Substitutions in a minibinder against a Hoylesella marshii DUF4738 protein

The starting design is a 65-residue minibinder that lays the side chains of its β-strands across a sheet and neighboring loops of the target, a DUF4738 domain-containing protein from Hoylesella marshii.

Target: MKHYLSICLTVLAVFTTVSCSEKKNTGDIIAVKPVEKVPDVPRKMGDNAQERTVEWGGNTYRISVSRHADGSLPRVEDESHRPYLDNKITLMIIRSDGSKFFDRTFTKADFNSCLNAHFQAHGALLGIVFTRVKGDVLVFAASVGSPDITSDEYMPLTLTLSRTGNVSITRDSQLDSSPTQQENEEDGV

Starting binder: MSMRKVQAYYDDNGNLVQAWFIRLDGEFMLAVRHNGIVLFQILEESDEDLNEDEIYDLTEEVISQ

The binder's Met3, Trp20, Leu24, Met29, Val38, Phe40 and Ile42 cover a largely nonpolar stretch of target that includes Leu126, Val129, Thr131, Ala141, Tyr154 and Pro156. On one flank, binder Asp25 and Glu27 pair with target Arg132; on the other, binder Arg33 hydrogen-bonds to the backbone of the target's Ser146–Ser151 loop. All structures and binding effects here are inferred by computation, not observed. Each step modifies the incumbent, the best design so far.

1. Mutant M1Q, L24D: predicted binding is greatly diminished. Binder Met1 only grazes target Gln174, whereas Leu24, on the second strand, rests against target Ala141, Pro156 and Leu157. The variant has no reliable docked arrangement. A carboxylate on that nonpolar patch is the likelier culprit, though the substitutions are not separated.

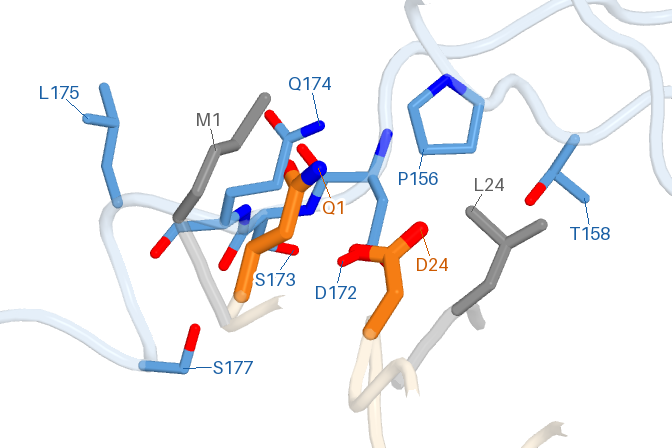
L24D and M1Q overlaid on the earlier pose near target Pro156, Asp172 and Gln174, with old side chains gray, new ones orange and target residues blue. These views use one predicted model apiece and draw its polar contacts as dashes; the discussion ignores those that don't recur across predictions.

2. If D25F is engineered in, the target is expected to find a far looser partner. The binder's loop residue Asp25 forms salt bridges with target Arg132 and Lys134, and backbone hydrogen bonds with Arg132 and Asp172. Phenylalanine brings bulk without charge to this polar spot, plausibly explaining why the model cannot place the variant.

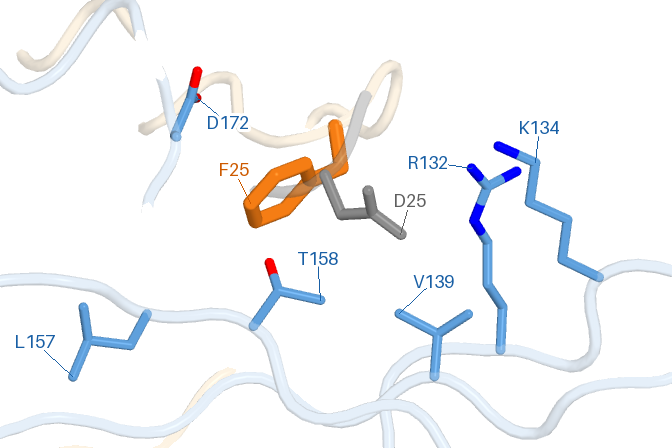
D25F beside target Arg132, Lys134 and Asp172.

3. The N35I, F40I variant is predicted to bind much more weakly than the incumbent. Binder Asn35 is peripheral, but Phe40, on the fourth strand, spans target Val129, Ala141 and Pro156. No dependable complex emerges. Isoleucine may be too short to replace the ring, although N35I could contribute.

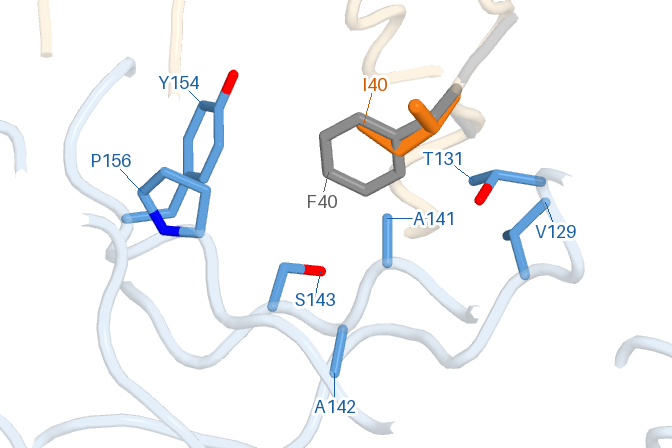
F40I overlaid on the earlier pose near target Val129, Ala141 and Pro156.

4. With V38P and F40E, the binder is predicted to hold the target far less strongly. Binder Val38 nestles against target Leu126, Ser143 and Tyr154. Proline there removes a strand's backbone NH, while glutamate puts charge on Phe40's nonpolar seat. Either could explain why the docking becomes uncertain.

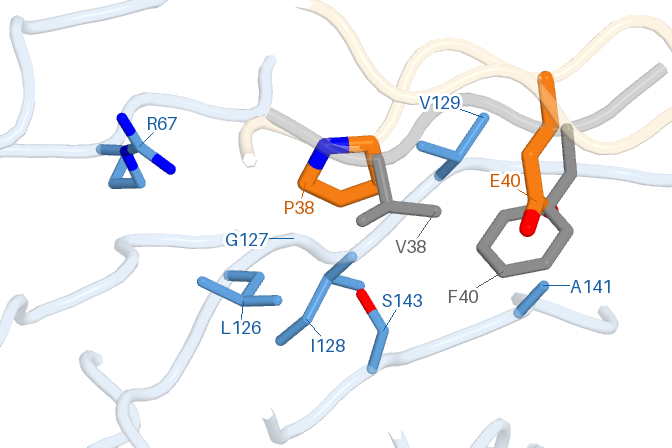
V38P and F40E overlaid on the earlier pose near target Leu126, Val129 and Ala141.

5. For L24T with D25E, predicted binding heads sharply downward. Threonine offers less nonpolar surface to target Pro156, and glutamate keeps the charge facing target Arg132 but moves it outward. With no trustworthy pose, we cannot apportion the loss.

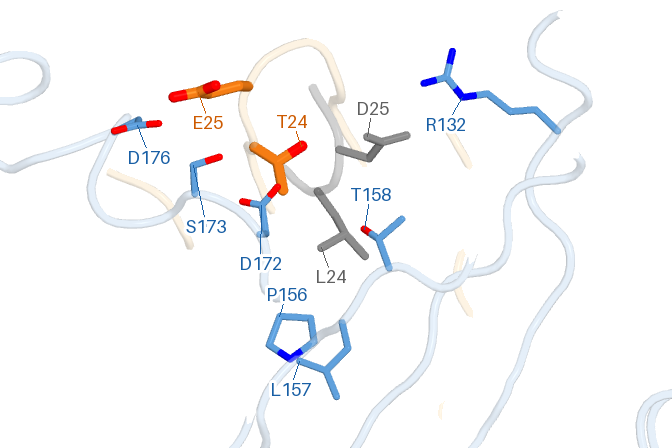
L24T and D25E overlaid on the earlier pose near target Arg132, Pro156 and Asp172.

6. Mutant L16F, A31R: modelled binding is much diminished, and the placement is unresolved. Binder Leu16 lies against target Thr150, while Ala31, on the third strand, just reaches target Tyr154. A long, charged arginine may not fit there, but the larger ring at position 16 is also suspect.

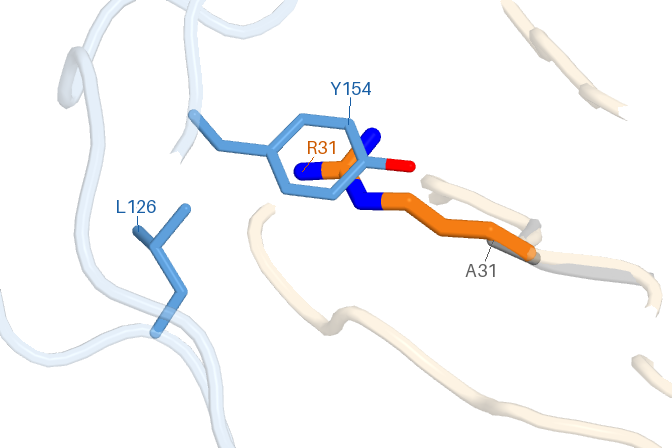
A31R overlaid on the earlier pose near target Leu126 and Tyr154.

7. Given L24F alone, the target is expected to find a looser partner. Phenylalanine preserves the nonpolar character that leucine presents to target Ala141, Pro156 and Leu157, yet yields no convincing pose. This suggests that the site reads shape as well as greasiness.

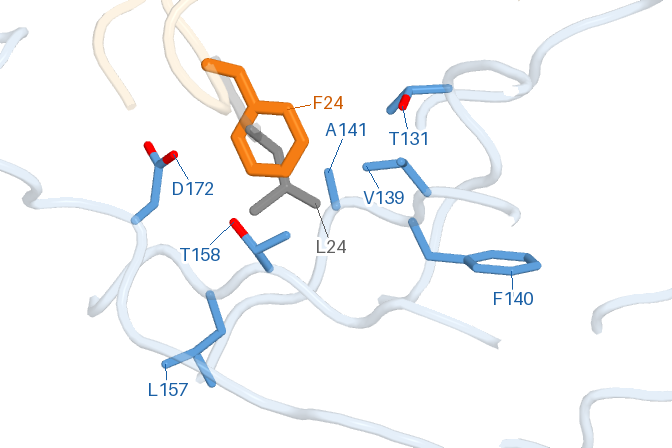
L24F beside target Ala141, Leu157 and Thr158.

8. The L24H, G36E variant is expected to bind far more weakly, and it cannot be docked with any assurance. Histidine puts a polar ring in leucine's place. Binder Gly36 hydrogen-bonds through its backbone to target Arg67, and its loop may need a conformation that glutamate resists. Neither effect is isolated.

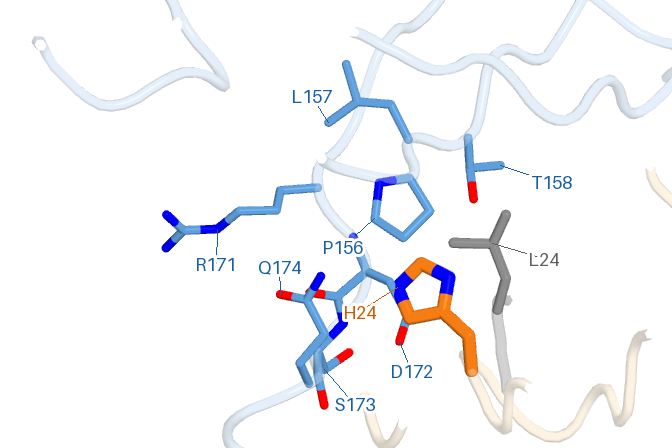
L24H overlaid on the earlier pose near target Pro156, Leu157 and Asp172.

9. With I22Y, the binder is computed to bind much less strongly. Binder Ile22, on the second strand, only brushes target Tyr154 and Pro156, so lost contacts hardly explain the absence of a credible complex. Perhaps tyrosine crowds the interface or disturbs the binder's own sheet.

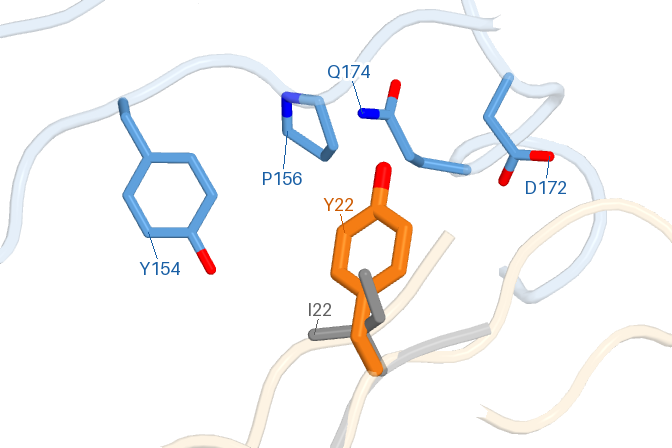
I22Y overlaid on the earlier pose near target Tyr154 and Pro156.

10. For V38I, predicted binding moves upward. Binder Ile38 keeps valine's contact with target Tyr154 but not those with Leu126 and Ser143, and binder Gln18 loses its hydrogen bond to the target Ser151 backbone. The contacts do not explain the gain, though isoleucine retains strand-friendly β-branching and adds nonpolar surface. This variant becomes the incumbent.

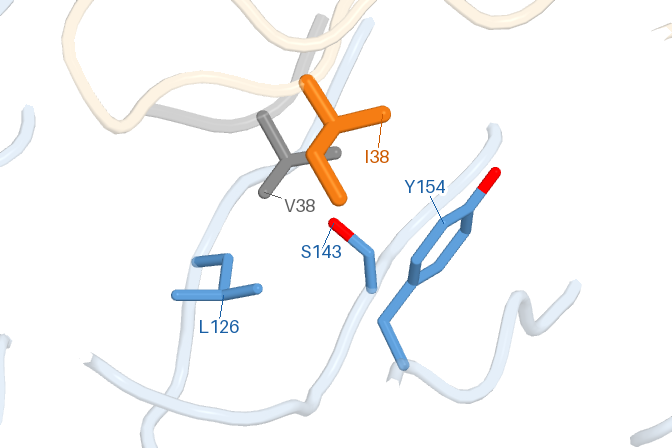
V38I beside target Leu126, Ser143 and Tyr154.

11. Mutant S2N, Q18M: predicted binding is enhanced. Where binder Ser2 made only glancing contact, Asn2 hydrogen-bonds to the target Gln174 backbone and leans on Gln174 and Leu175. Met18 settles against target Thr150, which Gln18 merely skimmed. Binder Phe40 also reaches target Ser143, and Ile38 now meets Leu126. Either substitution may be responsible, and both are carried forward.

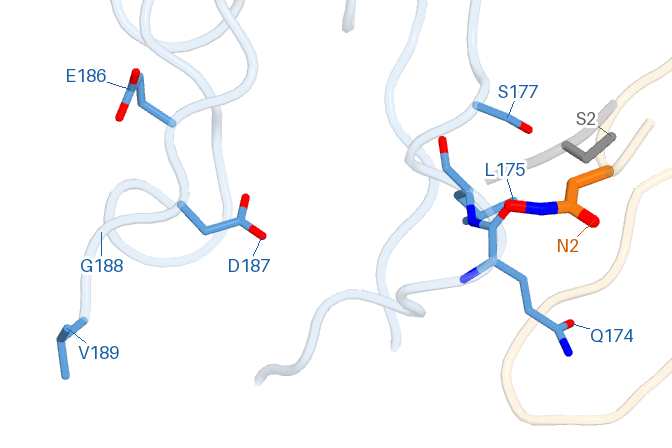
S2N beside target Gln174 and Leu175.

12. If R33Q and I42E are introduced, the target is expected to find a much looser partner. Binder Gln33 bonds to the target backbone at Ile149 and Ser151, giving up arginine's links to Ser146 and Asp148. Glu42 gains a salt bridge with target Arg132 but abandons isoleucine's contact with Thr131. Binder Ile38 leaves target Leu126, and Phe40 leaves Val129 and Ser143. The new ion pair and an added Leu24 contact with target Asp172 apparently cannot compensate.

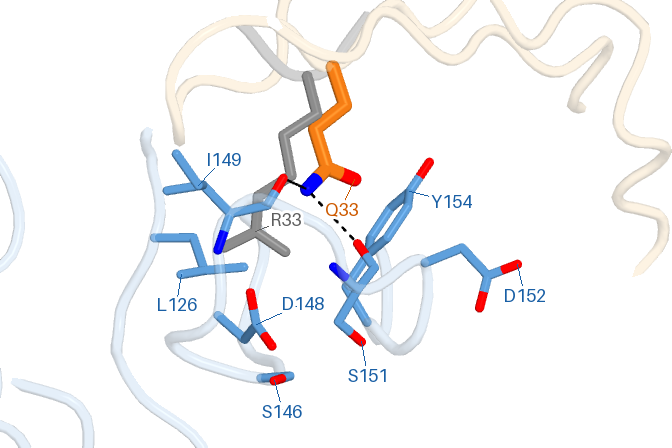
R33Q beside target Ser146, Asp148, Ile149 and Ser151.

13. The M1N, M29T variant is predicted to bind more weakly than the incumbent. Binder Asn1 grazes target Leu175, where Met1 has no lasting contact. On the third strand, Thr29 loses methionine's hold on target Thr131, while Ile38 slips off target Leu126 and Phe40 off Ser143. Shortening residue 29 seems the likelier cause.

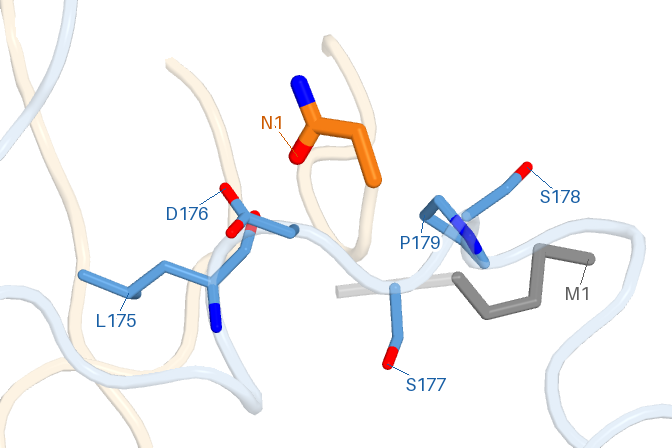
M1N near target Leu175, Ser177 and Ser178, with the earlier binder overlaid on the new pose.

14. With E27D and R33K, the binder is predicted to bind more strongly. Binder Asp27 retains the salt bridge to target Arg132. Lys33 keeps hydrogen bonds to the target Asp148 and Ser151 backbone, drops Ser146 and lies along Ile149. Meanwhile, binder Leu24 loses target Ala141, and Asp25 loses its Arg132 salt bridge and Thr158 contact. Both charges survive, but the contacts give no clear reason for the gain. The pair joins the incumbent.

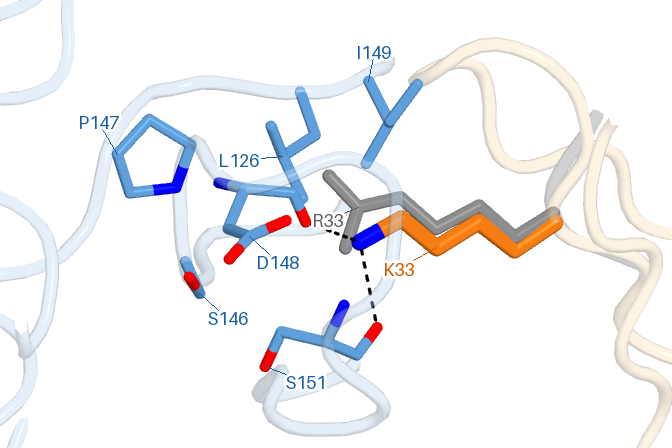
R33K beside target Asp148, Ile149 and Ser151.

15. For L39I with F40W, predicted binding turns downward. Binder residue 39 loses its faint touch on target Gln50 and Val129. Trp40 still covers target Val129, Ala141 and Pro156, exchanging Ser143 for Tyr154. Binder Asp25 regains target Thr158, but Ile38 loses Leu126 and Asp27 sits less closely against Arg132. The larger ring may displace its neighbors, though L39I could share the blame.

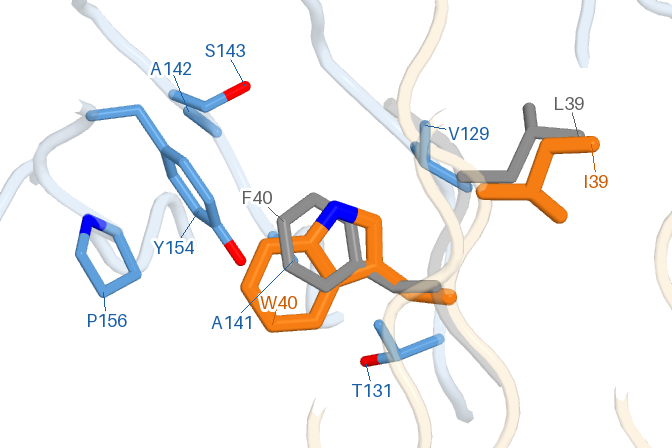
F40W and L39I near target Val129, Ala141, Tyr154 and Pro156.

16. Mutant I38G: computed binding is greatly diminished, leaving no well-defined complex. Glycine removes the side chain that meets target Leu126 and Tyr154 and probably loosens the fourth strand. With the valine, isoleucine and proline variants, this argues for a nonpolar strand-former here.

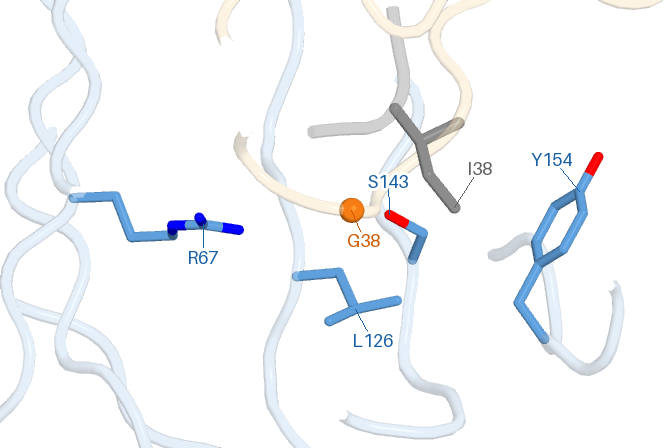
I38G overlaid on the earlier pose near target Leu126, Ser143 and Tyr154.

17. If W20R and K33M are engineered in, the target is expected to find a far looser partner. Binder Arg20 forms a salt bridge and hydrogen bond with target Asp152 but forfeits tryptophan's contact with Tyr154. Met33 touches target Ser151 yet cannot supply lysine's hydrogen bonds. Close contact also fades between binder Lys5 and target Asp152, and between binder Asp27 and target Arg132. Either substitution could drive the loss.

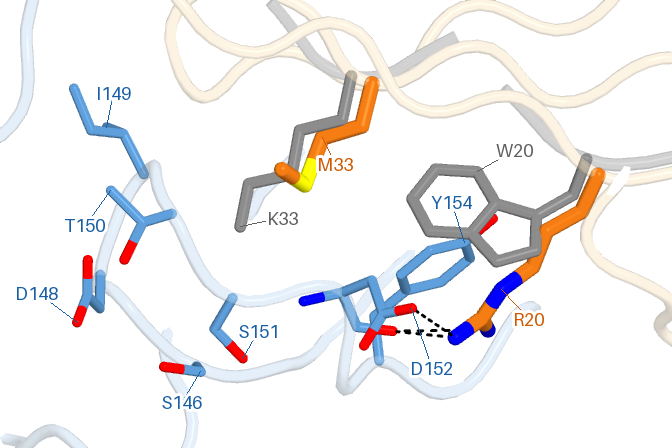
W20R and K33M beside target Asp148, Ser151, Asp152 and Tyr154.

The best design is the incumbent from step 14, carrying S2N, Q18M, E27D, R33K and V38I. It has a confidently modelled interface and is predicted to bind far better than the start.

Final binder: MNMRKVQAYYDDNGNLVMAWFIRLDGDFMLAVKHNGIILFQILEESDEDLNEDEIYDLTEEVISQ

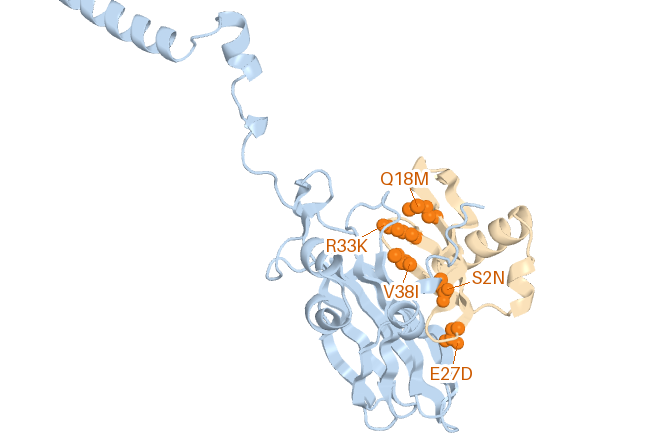
The final complex, with the target pale blue, the binder pale orange and side chains that differ from the start as orange spheres.

The predictions favor a closely fitted nonpolar center. On the binder, that means isoleucine at 38 against target Leu126 and Tyr154, phenylalanine at 40 over Val129, Ala141, Ser143 and Pro156, and leucine at 24 on Pro156. Binder Met3 and Trp20 accompany these at target Tyr154, and Met29 and Ile42 at Thr131. Around the rim, the predictions favor aspartates at binder positions 25 and 27 near target Arg132, lysine at 33 donating hydrogen bonds to the Asp148 and Ser151 backbone, and the Asn2 and Met18 pair. Many of these preferences rest on paired substitutions and remain tentative.

The predictions most directly disfavor the aromatic replacements tried singly at binder positions 22, 24 and 25, and removal of the side chain at 38. Less directly, they warn against charge in the nonpolar center, an uncharged residue at 33, and trading nonpolar contact for a new salt bridge.